The binder covers a surface made of the target's N-terminal helix and the neighboring strands and loops, where exposed hydrophobic side chains lie among charged ones. The target is a peptidase S24/S26A/S26B/S26C domain-containing protein from unclassified Candidatus Rokubacteria, and the binder is a nanobody.

Target sequence: MIDLLRDVLAREGACWVREASPSMAPLVRPGDELCLTPVPPARLRAGALVGYRRADRLVVHRVLARRRAFVVTKGDALGDPDSPVAWEDVVGRVVALRTPAGRRVDLAAFPWPLLDRALAVLAVVGARFEPGGPAWKALRAPFHLVARLARGAR

Starting nanobody: QVQLQESGGGLVQAGGSLRLSCAKSGRTYSIIIMGWFRQAPGKEREFVAAIAWNSGSTNYADSVKGRFTILRDKGMNTAYLQMNSLEPEDTAVYYCAADTVFGLREEEFQFWGQGTQVTVSS

Computed backbone of the complex, before any changes:
């Protein structure tokens, strides 16, 4: 199925998938739909949301850093970065989300390139602290504010 | 609001061929993927084949590659599963499934048919 998704992205340019995991909360929540597009490695920037293959599953997490042979990713709601993601396992970049209530957020439009980078920096800094501790919680506030502004008052 | 109706199941001898059909009806304009799953007695339901509705791109389980072909006819709102070189191990209830987003796993498909029995005798 991941191979079919890759082929659809190559031929159709975009594809919507359903998010089942809370790992990107508060911005992306279970039940949201995410629009993936192909992304060349040179255009995948720190802060972007990336879909990648892990075992038989699609994982959508935030890019923290790029390396020659792999990309470093992390779920916004998780404490630790992921195991290294080989470039061949990258499926696409998320350019939009759609809530179950029908709200659509264009994650490729201004100001998201700036917000993405800011959130990635906070994620790197936050990884140095105990999940649930006071410093970690303080570093979460911008994530909640961004999600509230993007998804509306709810 | 999407209904799926399978047809074409039956009894066939090993080495034989059979073609399943799945017609979609109702609010079908948003369907982007259709697929076939099967469940043998005492086993979990497993993926067989899927087709992207717009592009016609396909994917197959390893156990059926080269023997089964999934097709679609956009004008008839119908997907087909052409099953060749059938083996007794292909005996199962075959289910048609569809979704409005790209379903990667069985539990992610929103719409299901009731199933059609395929029995392959030795």
């Amino acid at each position: 199925m991941i191979d079919l998704l890759r082929d659809v992205l190559a031929r159709e340019g975009a594809c919507w998938v359903r998010e089942a995991s809370p790992s990107m909360a508060p911005l992306v929540r279970p039940g949201d739909e995410l629009c993936l597009t192909p992304v060349p490695p040179a255009r995948l920037r720190a802060g972007a949301l990336v879909g990648y293959r892990r075992a038989d599953r699609l994982v959508v997490h935030r890019v923290l850093a790029r390396r020659r042979a792999f990309v470093v990713t992390k779920g916004d709601a998780l404490g630790d970065p992921d195991s290294p993601v080989a470039w061949e396992d990258v499926v696409g970049r998320v350019v939009a989300l759609r809530t179950p209530a029908g709200r659509r957020v264009d994650l490729a439009a201004f100001p998201w390139p700036l917000l993405d980078r800011a959130l990635a920096v906070l994620a790197v800094v936050g990884a140095r602290f105990e999940p649930g501790g006071p410093a970690w919680k303080a570093l979460r506030a911008p994530f909640h504010l961004v999600a509230r502004l993007a998804r509306g008052a709810r | 609001q999407v209904q799926l109706q399978e047809s074409g199941g039956g009894l066939v001898q090993a080495g034989g061929s059979l073609r399943l059909s799945c017609a979609k009806s109702g609010r079908t304009y948003s369907i982007i993927i259709m697929g076939w799953f099967r469940q043998a007695p005492g086993k979990e339901r497993e993926f067989v084949a899927a087709i992207a509705w717009n592009s016609g791109s396909t994917n197959y389980a390893d156990s059926v590659k080269g023997r089964f072909t999934i097709l679609r006819d956009k004008g008839m709102n119908t997907a087909y599963l052409q099953m060749n070189s059938l083996e007794p191990e292909d005996t199962a209830v075959y289910y048609c499934a569809a979704d409005t987003v790209f379903g990667l796993r069985e539990e992610e498909f929103q719409f299901w048919g009731q199933g059609t029995q395929v029995t392959v005798s030795s």

Residues are numbered sequentially along each chain, not by an antibody scheme. All structures and binding effects described here are computed, not measured. Mutations are always in the binder, and each variant is compared with the parent, the best design up to that point.

What D99E and V101E together do to predicted binding is weaken it severely. In the parent's CDR3, D99 forms a salt bridge with target R18, and V101 rests against target W16, R18 and E33. The variant has no reliable pose. A carboxylate at 101 may be repelled by target E33, but the longer side chain at 99 could also be responsible.

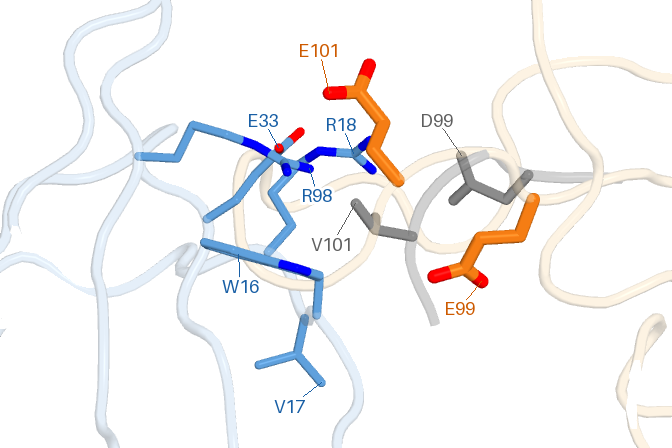
V101E and D99E laid onto the parent's pose near target W16, V17, R18, E33 and R98, with old side chains gray, new ones orange and target residues blue. Only one of the repeated predictions is pictured each time, with dashes for its possible hydrogen bonds; the description keeps to bonds found in a majority of the models.

It seems that Y29D with L104M is favorable to predicted binding, and this variant becomes the parent. CDR1 position 29 has no lasting contact before or after. In CDR3, L104 touches target M1, I2, L5 and L58, whereas M104 keeps only L58. Binder S57 also loses its hydrogen bond to target D7, so the contacts do not explain the gain.

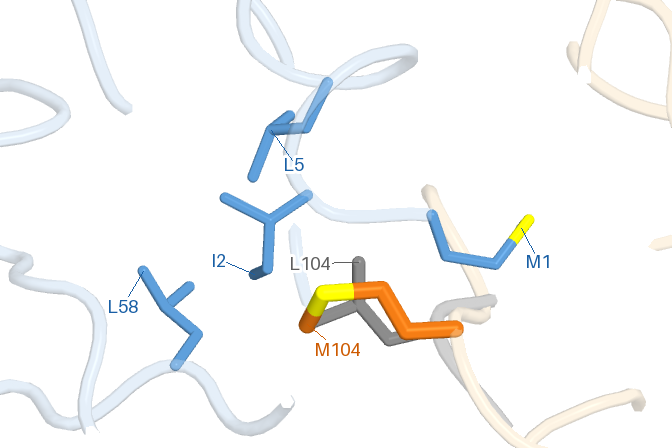
L104M with target M1, I2, L5 and L58.

Following G103Y, the binder is expected to bind far less tightly. This CDR3 glycine makes no persistent contact, and tyrosine only grazes target M1 and R18. Although binder S57 regains its bond to target D7, the large ring probably fits the loop poorly.

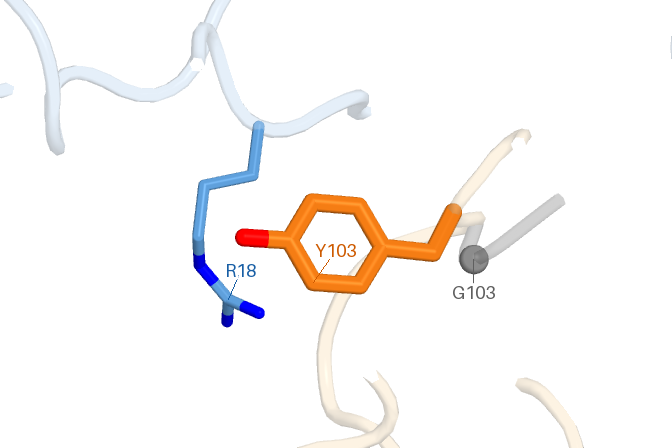
G103Y with target R18.

The variant carrying N54M and M104F is modelled to bind less tightly than the parent. CDR2 position 54 only brushes target E12 with either side chain, while F104 loses methionine's contact with target L58. That lost packing is a plausible cause, though the two mutations are not separated.

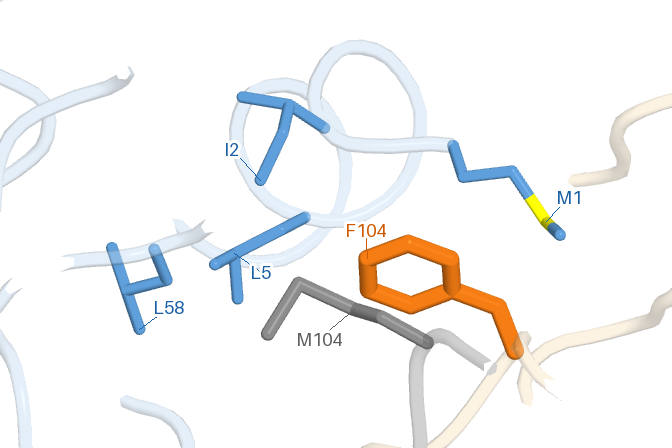
M104F with target M1, I2, L5 and L58.

What V101G with M104F does to computed binding is weaken it. Glycine gives up valine's packing against target W16, V17, R18 and E33, leaving a backbone hydrogen bond to E33. The pose shifts, and F104 now lies against target V17, R18, E19, L58 and V60, with a backbone bond to L58. These contacts may not repay the loss of valine, particularly as binder D99 now sits near the like-charged target E33.

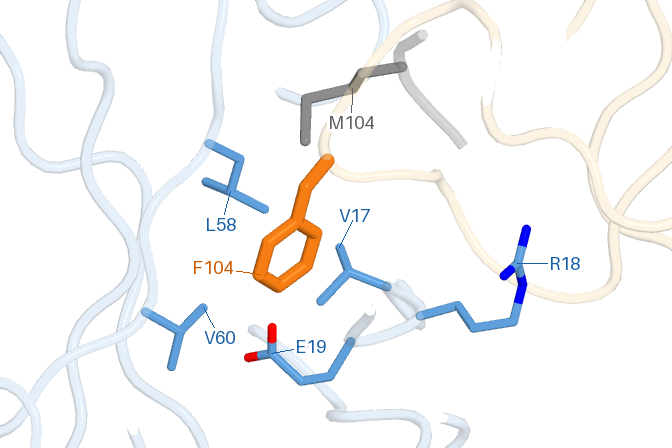
M104F with target V17, R18, E19, L58 and V60, the parent laid onto the new pose.

The pair F102T and F109Y appears strongly unfavorable to predicted binding. In CDR3, F102 nestles among target M1, L4, L5, V8 and C15. Threonine keeps the backbone hydrogen bond to target W16 but reaches only L4 and C15, and Y109 loses phenylalanine's contact with target M1. Binder N59 and M104 lose contacts too. New hydrogen bonds form elsewhere, but apparently cannot replace the hydrophobic packing.

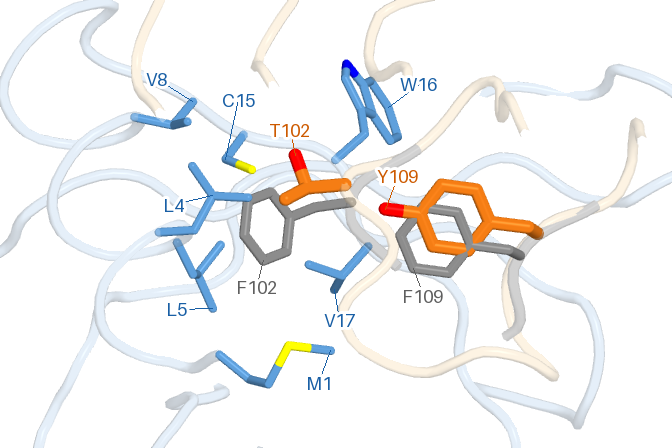
F102T and F109Y with target M1, L4, L5, V8, C15, W16 and V17.

Following N59D and T100K, the binder is predicted to hold the target less tightly. In CDR2, D59 retains asparagine's hydrogen bond to the backbone of target M1 but no longer rests on L4. In CDR3, T100 skims target R18, and lysine finds no stable partner. Either an acid beside the hydrophobic patch or a positive charge near the arginine could be costly.

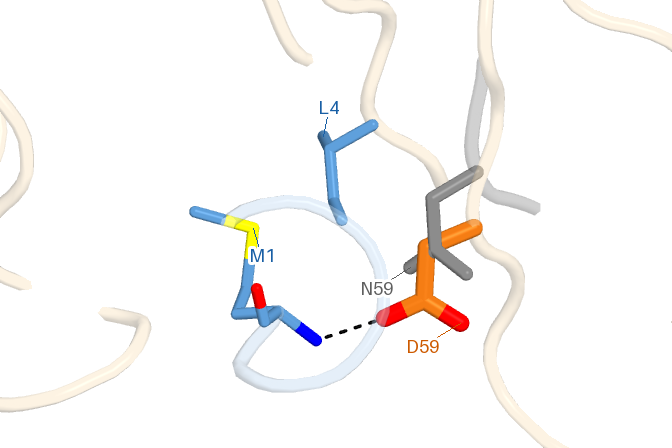
N59D with target M1 and L4.

The A52L variant is computed to bind more tightly, and it becomes the parent. Alanine at this CDR2 position scarcely reaches target L4 and V8, while leucine packs against both, probably filling spare room along the helix's hydrophobic face. Binder M104 also picks up target V60 and binder Q110 picks up R18, although F102 slips off target C15.

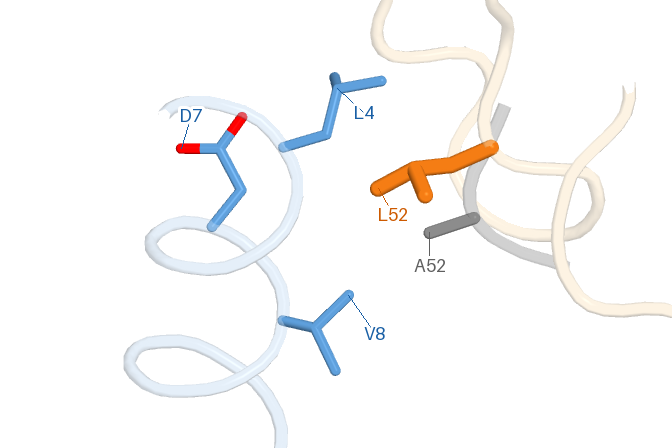
A52L with target L4, D7 and V8.

What E108N and Q110A do to predicted binding is leave it about as it is, so the parent stays. At the end of CDR3, N108 loses glutamate's faint contacts with target R18 and A20, and A110 gives up glutamine's hydrogen bond and packing with R18. These peripheral contacts seem to contribute little.

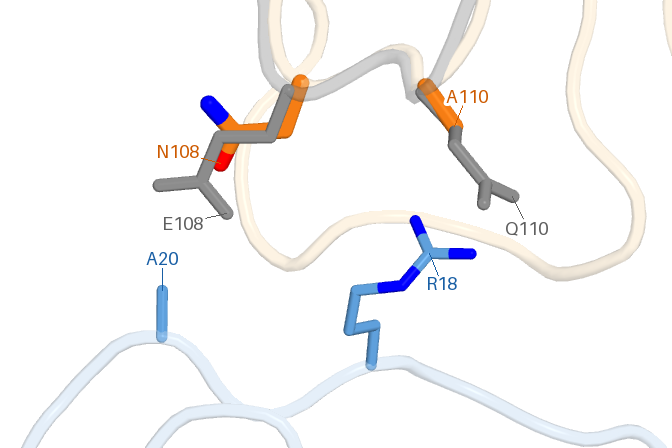
Q110A and E108N with target R18 and A20.

It seems that E108I, placed in the parent, is very unfavorable to modelled binding. Isoleucine only grazes target R18, but elsewhere binder M104 loses a backbone hydrogen bond to target L58, and binder R105 comes away from target R57. Since asparagine was tolerated in the preceding pair, the problem is more likely a branched hydrophobic residue disturbing the loop than the missing charge.

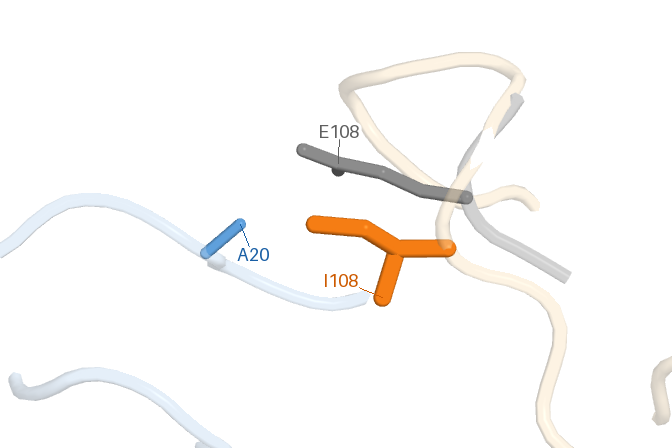
E108I with target A20.

Following G103P, the binder is expected to bind more tightly, and this is the new parent. Glycine only brushes target R18, whereas proline packs against target M1. Binder M104 gains target V59, and S55 gains R11. Binder F102 recovers target C15 but loses V8 and a backbone bond to R18. Unlike tyrosine, proline is compact and restricts the backbone, which may steady a suitable loop shape.

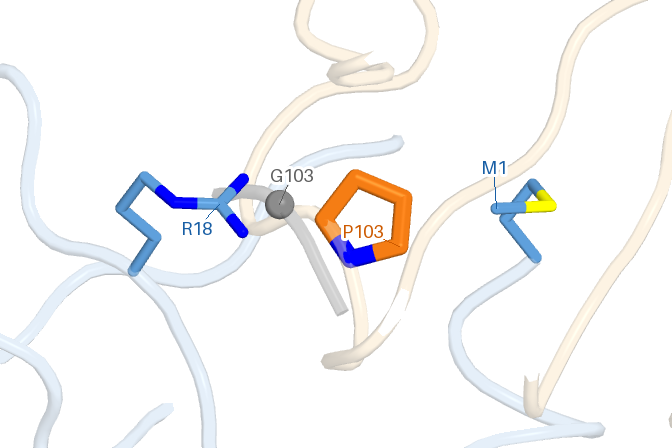
G103P with target M1 and R18.

The N54R variant is predicted to bind about as tightly as the parent and is not kept. Arginine forms a salt bridge with target E12, where asparagine has no lasting contact. An exposed ion pair may gain little over leaving both charges in water.

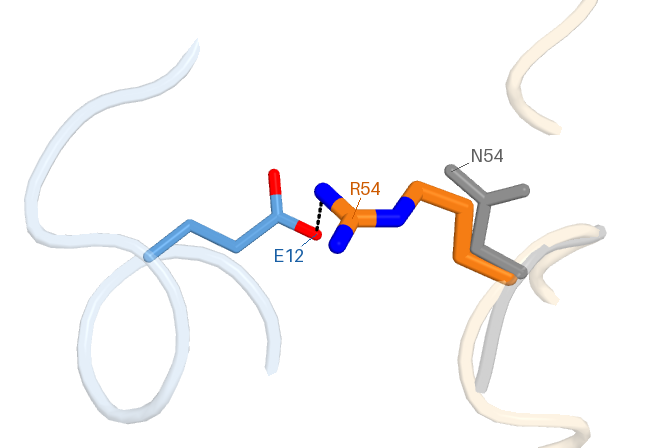
N54R with target E12.

What I32L and E106P do to computed binding is strengthen it, and both are carried forward. CDR1 position 32 makes only glancing contact with target C15 either way. In CDR3, E106 touches target M1 but sits near the like-charged D56, while proline packs against D56. Relief of that repulsion could outweigh the loss of binder F102's contact with target C15 and P103's with M1, though neither mutation is tested alone.

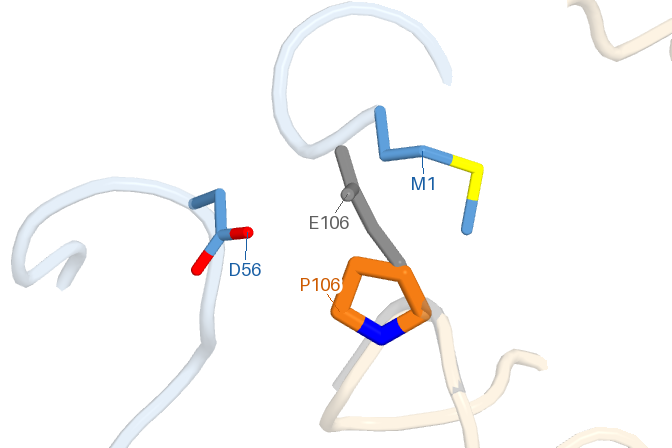
E106P with target M1 and D56.

It seems that L32N is highly unfavorable to predicted binding. Only a faint contact with target C15 disappears, and binder T100, V101 and F102 actually gain contacts, so the interface does not account for the drop. A hydrophobic residue here, whether isoleucine or leucine, may support the binder's own loops.

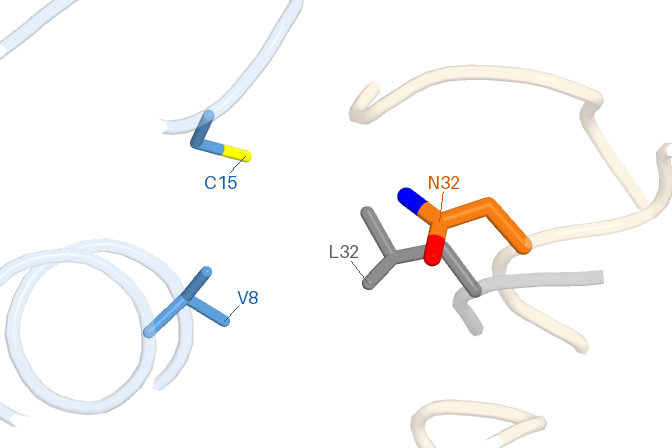
L32N with target V8 and C15.

Following S55Q and F109L, the binder is modelled to bind about as tightly as the parent, which is retained. In CDR2, Q55 keeps serine's packing against target R11 and adds a hydrogen bond to E12. L109 loses contact with target M1, while binder P103 regains it. The changes may offset each other, or each may matter little.

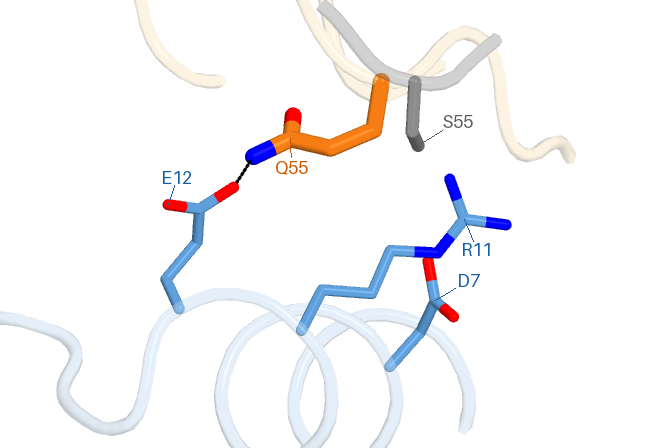
S55Q with target D7, R11 and E12.

The best design overall carries Y29D, I32L, A52L, G103P, L104M and E106P. It is predicted to bind far better than the starting nanobody, with a confidently modelled interface.

Final nanobody: QVQLQESGGGLVQAGGSLRLSCAKSGRTDSILIMGWFRQAPGKEREFVAAILWNSGSTNYADSVKGRFTILRDKGMNTAYLQMNSLEPEDTAVYYCAADTVFPMRPEEFQFWGQGTQVTVSS

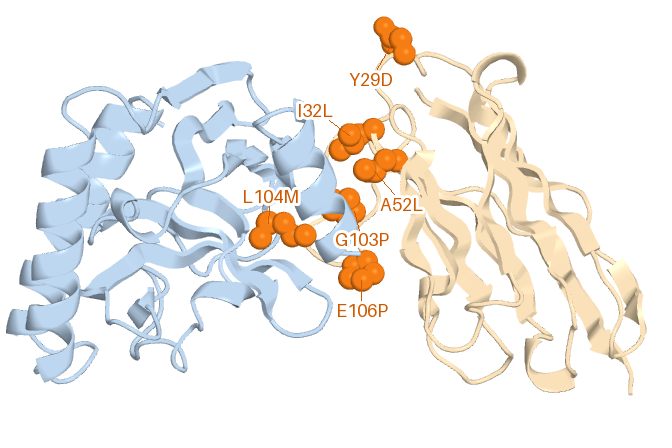
The final complex, with the target pale blue, the binder pale orange and side chains that differ from the start as orange spheres.

The predictions favor hydrophobic coverage of the target's N-terminal helix. Binder L52 lies on target L4, D7 and V8, and F102 on target M1, L4 and L5, while binder I33, F47 and F109 surround M1. Along the strands, they favor valine at 101 against target W16 to R18, and flexible methionine at 104 against V17 to E19 and L58 to V60. Backbone hydrogen bonds join binder F102 to target W16 and M104 to target L58. Proline suits 103 and, alongside leucine at 32, also suits 106, next to the acidic target D56.

The polar contacts retained are salt bridges from binder D99 to target R18 and E107 to target R57, and hydrogen bonds from binder S57 to target D7 and N59 to the target's M1 backbone. Adding polar contacts to target E12 brings no evident predicted gain, and binder Q110's bond to target R18 looks dispensable.

The clearest substitutions to avoid, each tested alone, are tyrosine at 103, isoleucine at 108 and asparagine at 32. On the weaker evidence of paired mutations, the predictions also disfavor glutamate or glycine at 101, threonine at 102, phenylalanine at 104, and new charges at 59 and 100.